Substitutions in a minibinder against a THUMP domain-containing protein

The target is a THUMP domain-containing protein from Sulfolobaceae.

Target sequence: MMWQNPKALVTTKPGKGRKCINEILNRILIKDIDARVIEYVQNVAIVYSNLDSLVVYGLLFASPPSCAEKVYPFQLIINSTNEKEIVVNVINFIKNKTKDLKTFYVRCYNRGIDVNCREIEMGVGIGLKGLINVDFKDPEVVLHVNVLKEFAGISLLRKNQEKFRATLLDKI

Starting binder sequence: SEEKLAAALQAVKDAGELMKVAMKNKPKYLARKRELRKERGEDSEEAEAEDEEDEDDFKRDLFRLALRAVLAALKALQ

All structures and outcomes described here are computed predictions, with no experimental check.

Trial 1. The starting design, which is the first reference, receives tyrosine in place of Arg32 and lysine in place of Arg64. Arg32 hydrogen-bonds to the backbone of target Ile33 and Ala35, while Arg64 rests against target Ser63, near the like charge of target Arg27. The result is a predicted loss. The variant cannot be placed on the target with confidence. Losing the backbone bonds is a possible cause, but the two substitutions are not separated.

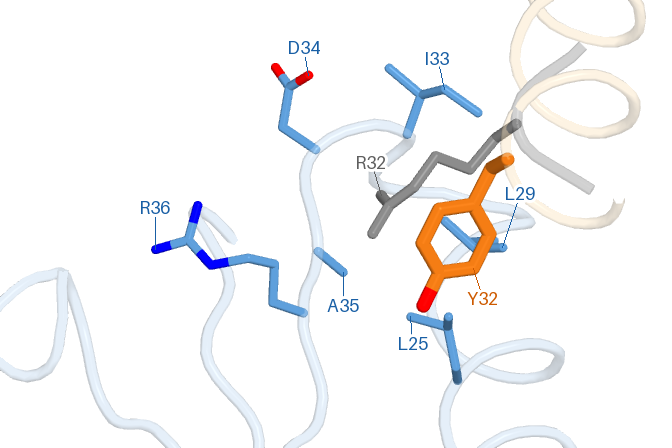
Tyrosine (new, orange) in place of Arg32 (old, gray), overlaid on the reference pose, with target Leu25, Leu29 and Ile33 to Arg36 in blue. Dashes in these pictures mark polar contacts in a single prediction; the text follows the consensus of the predictions, so the two can differ.

Trial 2. The binder takes isoleucine in place of Lys28, which touches target Ile33, and methionine in place of Leu71, which has no consistent target contact. Together they give a predicted loss. No reliable binding geometry emerges, and either substitution could be responsible.

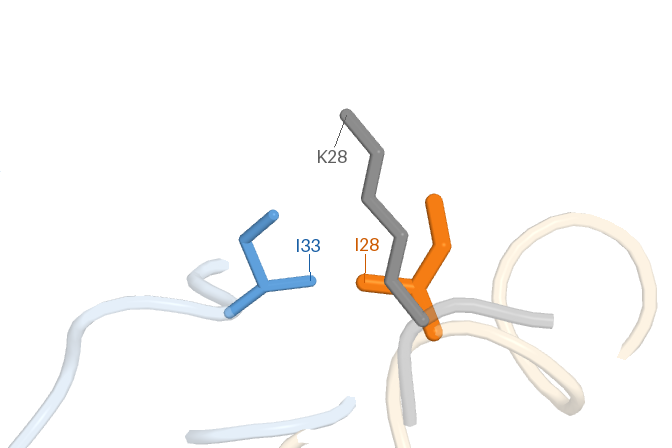
Isoleucine in place of Lys28, with target Ile33.

Trial 3. Aspartate stands in place of Asn25, a residue of the binder's first helix that hydrogen-bonds to the backbone of target Ile30. A predicted loss follows, and the binder's position becomes uncertain. Aspartate cannot donate a hydrogen bond, and its charge may sit poorly beside backbone carbonyls.

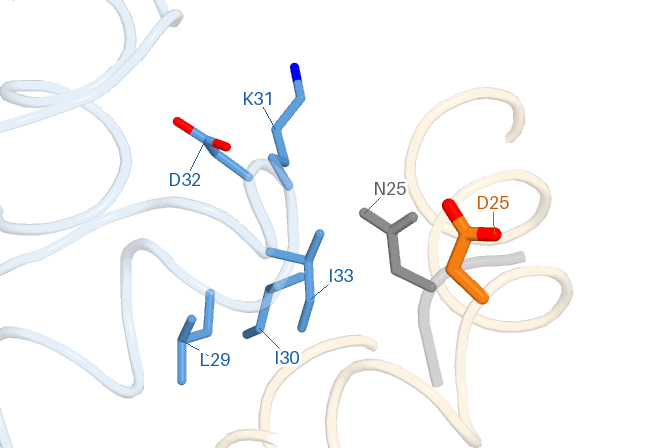
Aspartate in place of Asn25, overlaid on the reference pose, with target Leu29 to Ile33.

Trial 4. The binder's second helix receives serine in place of Leu65 and alanine in place of Leu67. Leu65 lies against target Ile30, Leu59 and Ala62, and Leu67 against target Leu169 and Ile172. The outcome is a predicted loss, with no well-defined complex. Removing nonpolar surface is the likely cause, although each position's share is unknown.

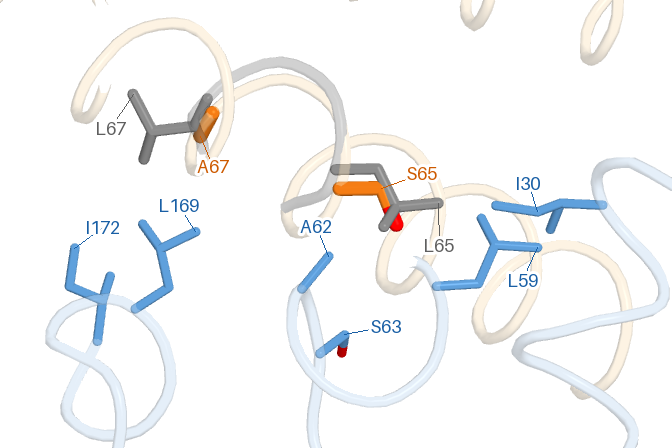
Serine in place of Leu65 and alanine in place of Leu67, with target Ile30, Leu59, Ala62, Leu169 and Ile172.

Trial 5. This variant has phenylalanine in place of Lys33 and glutamate in place of Asp61. Lys33 hydrogen-bonds to target Asn26, and Asp61 forms a salt bridge with target Arg27. The pair produces a predicted loss and leaves the binding mode unresolved. Phenylalanine cannot replace the hydrogen bond, and the longer glutamate may also fit less well.

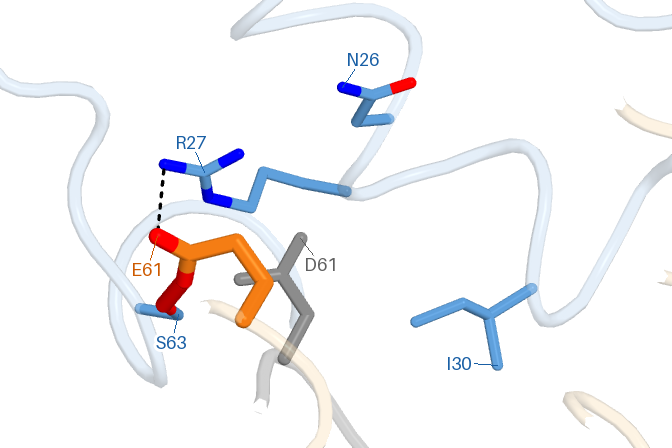
Glutamate in place of Asp61, with target Asn26, Arg27, Ile30 and Ser63.

Trial 6. The only substitution is glutamine in place of Lys33, the hydrogen-bond partner of target Asn26. It brings a predicted loss, and the binder has no dependable placement. Glutamine can also form hydrogen bonds, which suggests that lysine's reach or positive charge matters.

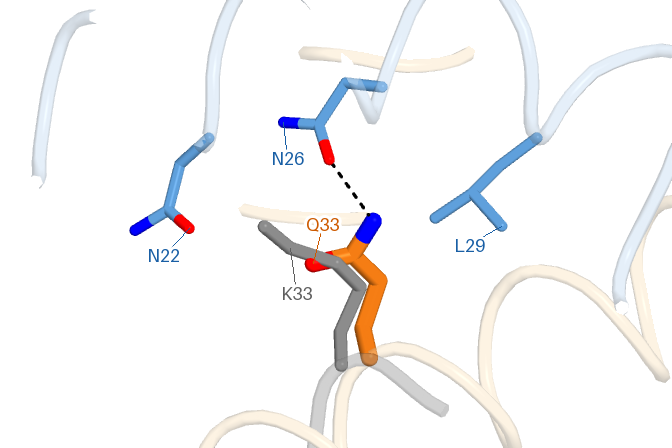
Glutamine in place of Lys33, with target Asn22, Asn26 and Leu29.

Trial 7. Asparagine goes in place of Arg40, which grazes target Asn22 from the end of the first helix. The prediction is essentially unchanged, and the starting design remains the reference. Asn40 brushes target Arg18, and binder Arg32 adds a contact with target Ile33. Trading one marginal contact for another appears to matter little.

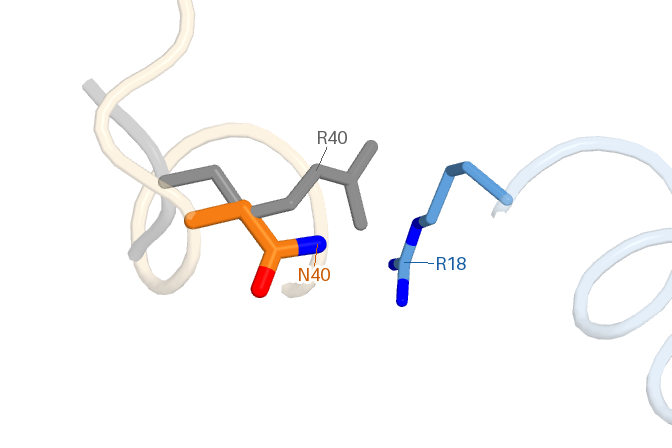
Asparagine in place of Arg40, with target Arg18 and the reference binder overlaid on the new pose.

Trial 8. The binder carries tryptophan in place of Lys28, which lies against target Ile33. This is a predicted loss, with no trustworthy arrangement of the chains. Neither nonpolar replacement tried here has helped, so a flexible, charged side chain may suit the site, though the contacts do not show why.

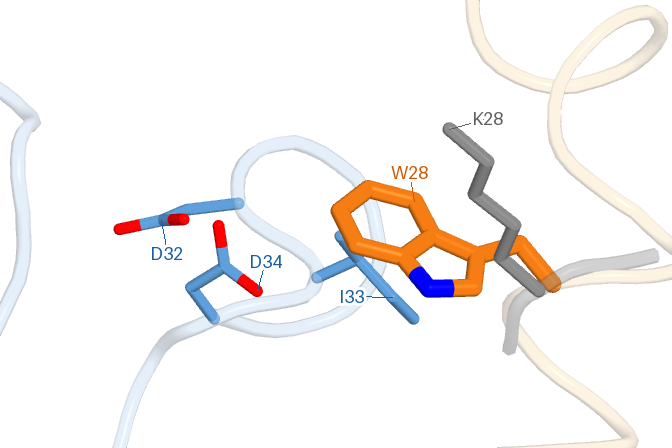
Tryptophan in place of Lys28, overlaid on the reference pose, with target Asp32, Ile33 and Asp34.

Trial 9. Asparagine is put in place of Asp61, which lies against target Arg27 and forms a salt bridge with it. The variant shows a predicted gain and becomes the reference. Asn61 stays against Arg27 and hydrogen-bonds to target Ser63, while binder Arg32 comes to rest on target Ile33. An amide that can both donate and accept hydrogen bonds seems to serve this site better than the charge pair does.

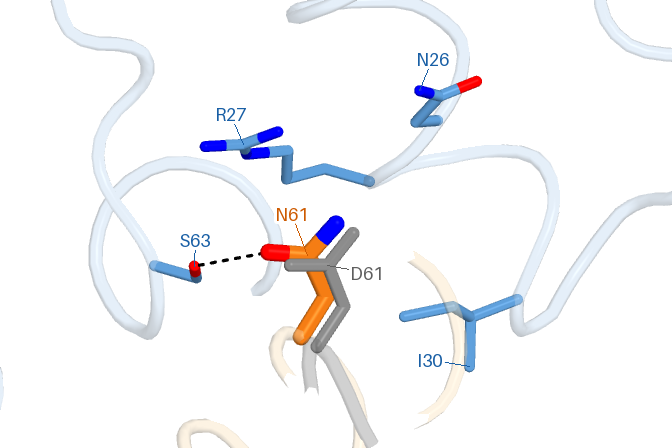
Asparagine in place of Asp61, with target Asn26, Arg27, Ile30 and Ser63.

Trial 10. The second helix takes phenylalanine in place of Arg68, which hydrogen-bonds to the backbone of target Phe61 and touches target Ala62, Thr167 and Leu169. A predicted gain results, and the substitution is carried forward. Phe68 gives up the hydrogen bond and sits against target Ala62 and Leu168. This largely nonpolar patch probably suits a flat ring better than a charged group.

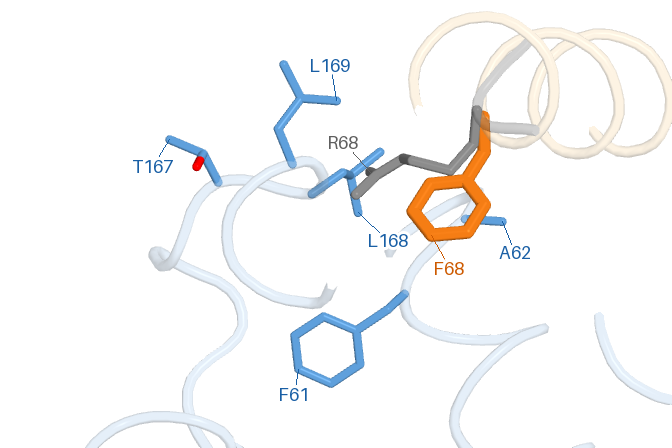
Phenylalanine in place of Arg68, with target Phe61, Ala62 and Thr167 to Leu169.

Trial 11. Glutamate stands in place of Lys33, which still hydrogen-bonds to target Asn26. The predicted loss is large, and no convincing complex forms in the model. Together with the glutamine result, this points to a preference for a long, positively charged hydrogen-bond donor.

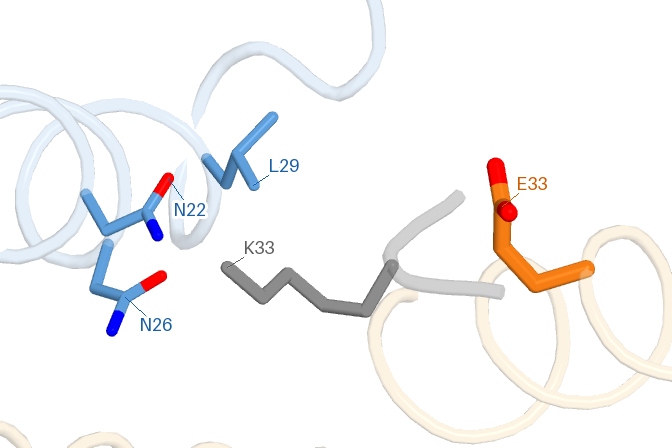
Glutamate in place of Lys33, overlaid on the reference pose, with target Asn22, Asn26 and Leu29.

Trial 12. The binder receives leucine in place of Phe68, whose ring contacts target Ala62 and Leu168. The outcome is a predicted loss. Leu68 retains only Ala62, although binder Asp57 gains a hydrogen bond to target Asn26. Nonpolar character alone appears insufficient, and the size or flatness of the ring may count.

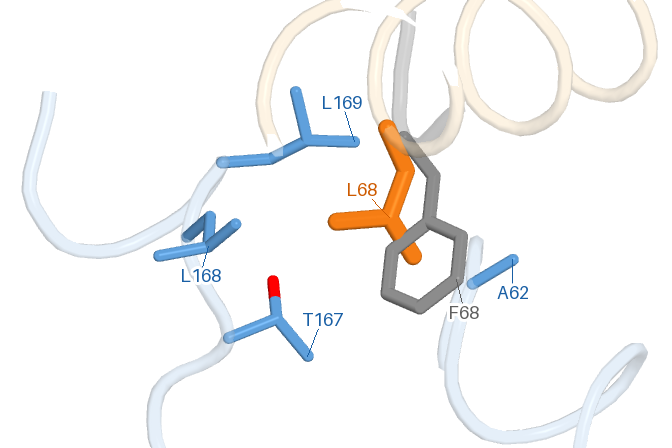
Leucine in place of Phe68, with target Ala62 and Thr167 to Leu169.

Trial 13. Tyrosine goes in place of Leu62, which makes only glancing contact with target Ile30. A large predicted loss follows, and the binder's location on the target is no longer clear. So faint a contact does not explain the effect; the larger, more polar ring may crowd the interface or the binder's own helices.

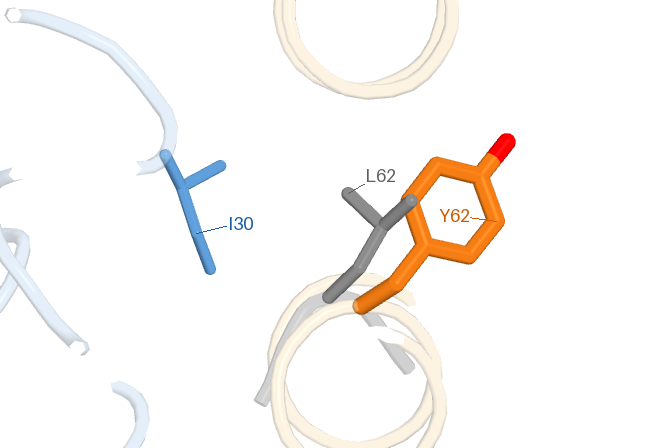
Tyrosine in place of Leu62, with target Ile30.

Trial 14. This variant has tyrosine in place of Phe68, the neighbor of target Ala62 and Leu168. The predicted effect is about neutral, so the reference keeps phenylalanine. Tyr68 contacts only Ala62, as leucine does, yet carries no evident cost. The aromatic ring therefore seems more important than the particular contact with Leu168.

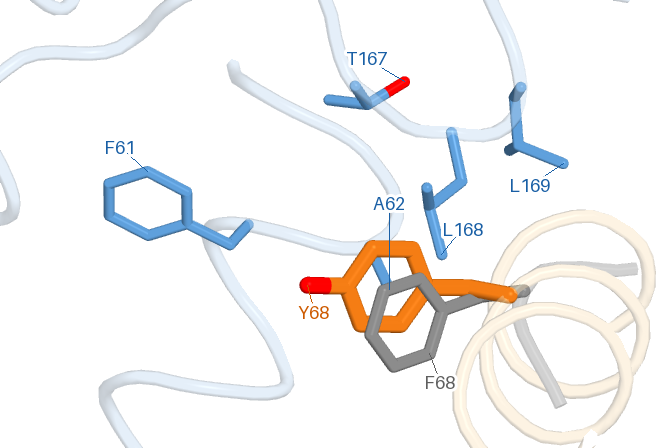
Tyrosine in place of Phe68, with target Phe61, Ala62 and Thr167 to Leu169.

Trial 15. Alanine is put in place of Arg40, which in the current reference lies against the similarly charged target Arg18. This yields a predicted gain and a new reference. Ala40 only skims Arg18, and binder Arg32 loses its bond to the backbone of target Ala35. Relief of charge repulsion is a plausible reason. Asparagine also removes the charge in trial 7, but that reference lacks the close arginine pair, which may explain its neutral result.

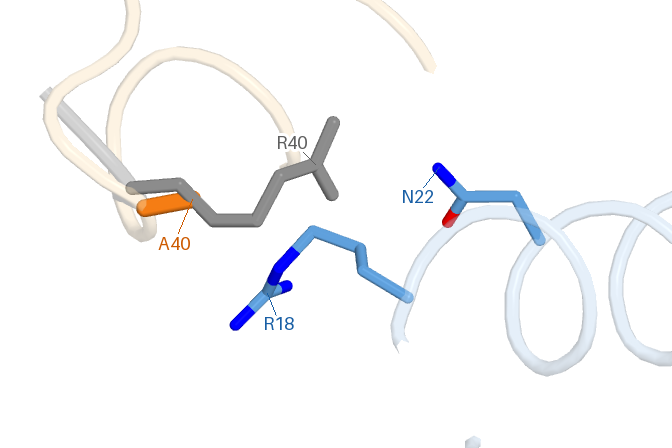
Alanine in place of Arg40, with target Arg18 and Asn22.

Trial 16. The binder takes methionine in place of Leu18 and leucine in place of Asn61. Leu18 lightly touches target Lys31, while Asn61 contacts target Arg27 and hydrogen-bonds to target Ser63. The combination is a predicted loss. Met18 makes no lasting contact, Leu61 lies against target Asn26, Arg27 and Ile30, and binder Tyr29 also reaches Ile30. The added packing may not repay the lost hydrogen bond, but methionine could equally be the cause.

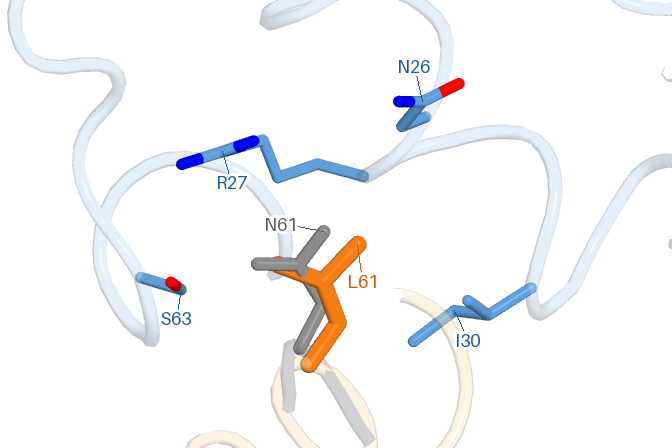
Leucine in place of Asn61, with target Asn26, Arg27, Ile30 and Ser63.

Trial 17. The substitutions are phenylalanine in place of Leu18, which just reaches target Lys31, and isoleucine in place of Leu65, which contacts target Leu59 and Ala62. They give a predicted gain, and both enter the reference. Phe18 settles against target Ile30 and Lys31, Ile65 keeps leucine's partners and adds target Ser63, and binder Lys28 leaves target Ile33. Fuller packing probably accounts for the gain, which cannot be assigned to either substitution alone.

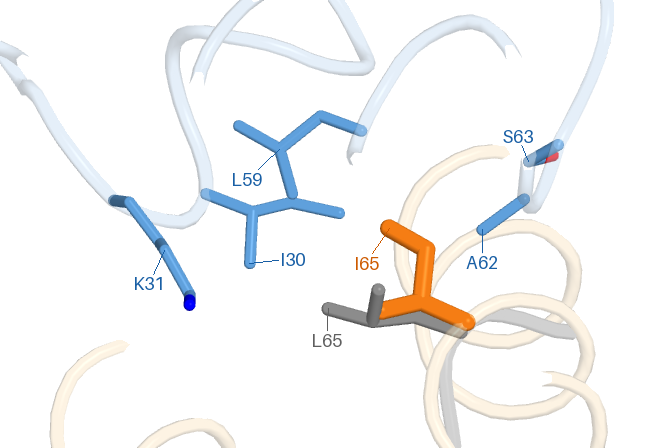
Isoleucine in place of Leu65, with target Ile30, Lys31, Leu59, Ala62 and Ser63.

Trial 18. The binder carries glycine in place of Asn25 and alanine in place of Glu50, neither of which consistently touches the target in the current reference. There is no appreciable predicted change, and the reference stands. The new residues also lack stable contacts. Asparagine thus appears dispensable at this stage, so the earlier loss with aspartate may reflect its charge or the different starting interface.

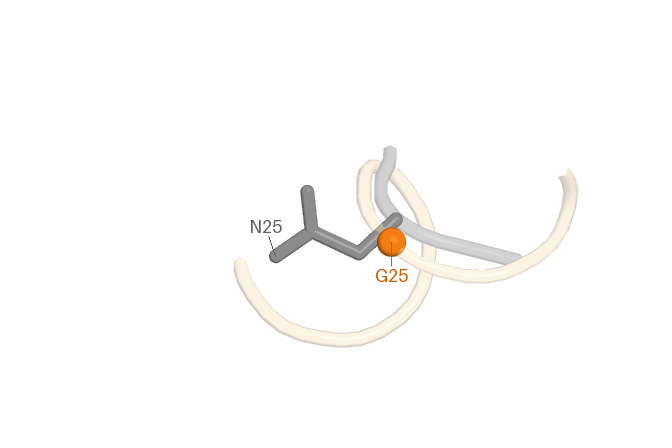
Glycine in place of Asn25, with no target residue near enough to be drawn.

The best design is the one from trial 17, a large predicted gain over the start with a confidently modelled interface. It has phenylalanine in place of Leu18, alanine in place of Arg40, asparagine in place of Asp61, isoleucine in place of Leu65 and phenylalanine in place of Arg68.

Final binder sequence: SEEKLAAALQAVKDAGEFMKVAMKNKPKYLARKRELRKEAGEDSEEAEAEDEEDEDDFKRNLFRIALFAVLAALKALQ

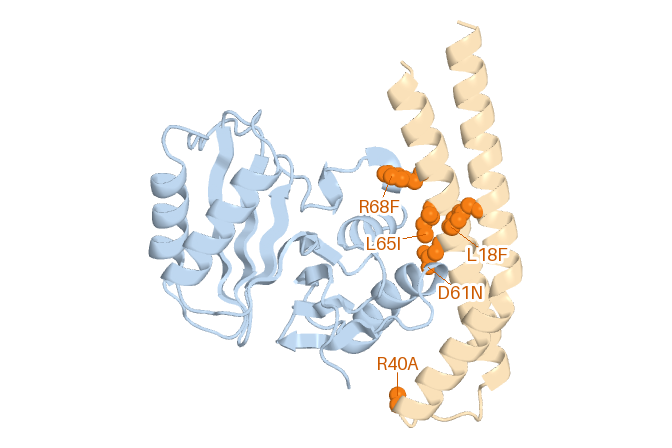
The final complex, with the target in pale blue, the binder in pale orange and the side chains that differ from the start as orange spheres.

The predictions favor a binder that covers the nonpolar surface around target Ile30, Leu59 and Ala62. Binder Phe18 and Phe58 lie on Ile30, and binder Ile65 spans Leu59, Ala62 and Ser63, with Phe18 and Ile65 supported only as a pair. At binder position 68, over target Ala62, an aromatic ring is preferred, and phenylalanine and tyrosine do about equally well.

Around this surface, the predictions favor specific polar groups on the binder: a neutral amide at position 61 for target Ser63, lysine at 33 for target Asn26 and, less certainly, arginine at 32 for the backbone of target Ile33. A small, uncharged residue suits position 40, beside target Arg18. In the final model, binder Tyr29 also hydrogen-bonds to target Asn26, and binder Glu39 and Glu42 form salt bridges with target Arg36 and Arg18, respectively, although no trial tests these positions.

The predictions disfavor aspartate at binder position 25, tryptophan at 28, glutamine or glutamate at 33, tyrosine at 62, leucine or arginine at 68, and shrinking positions 65 and 67 together.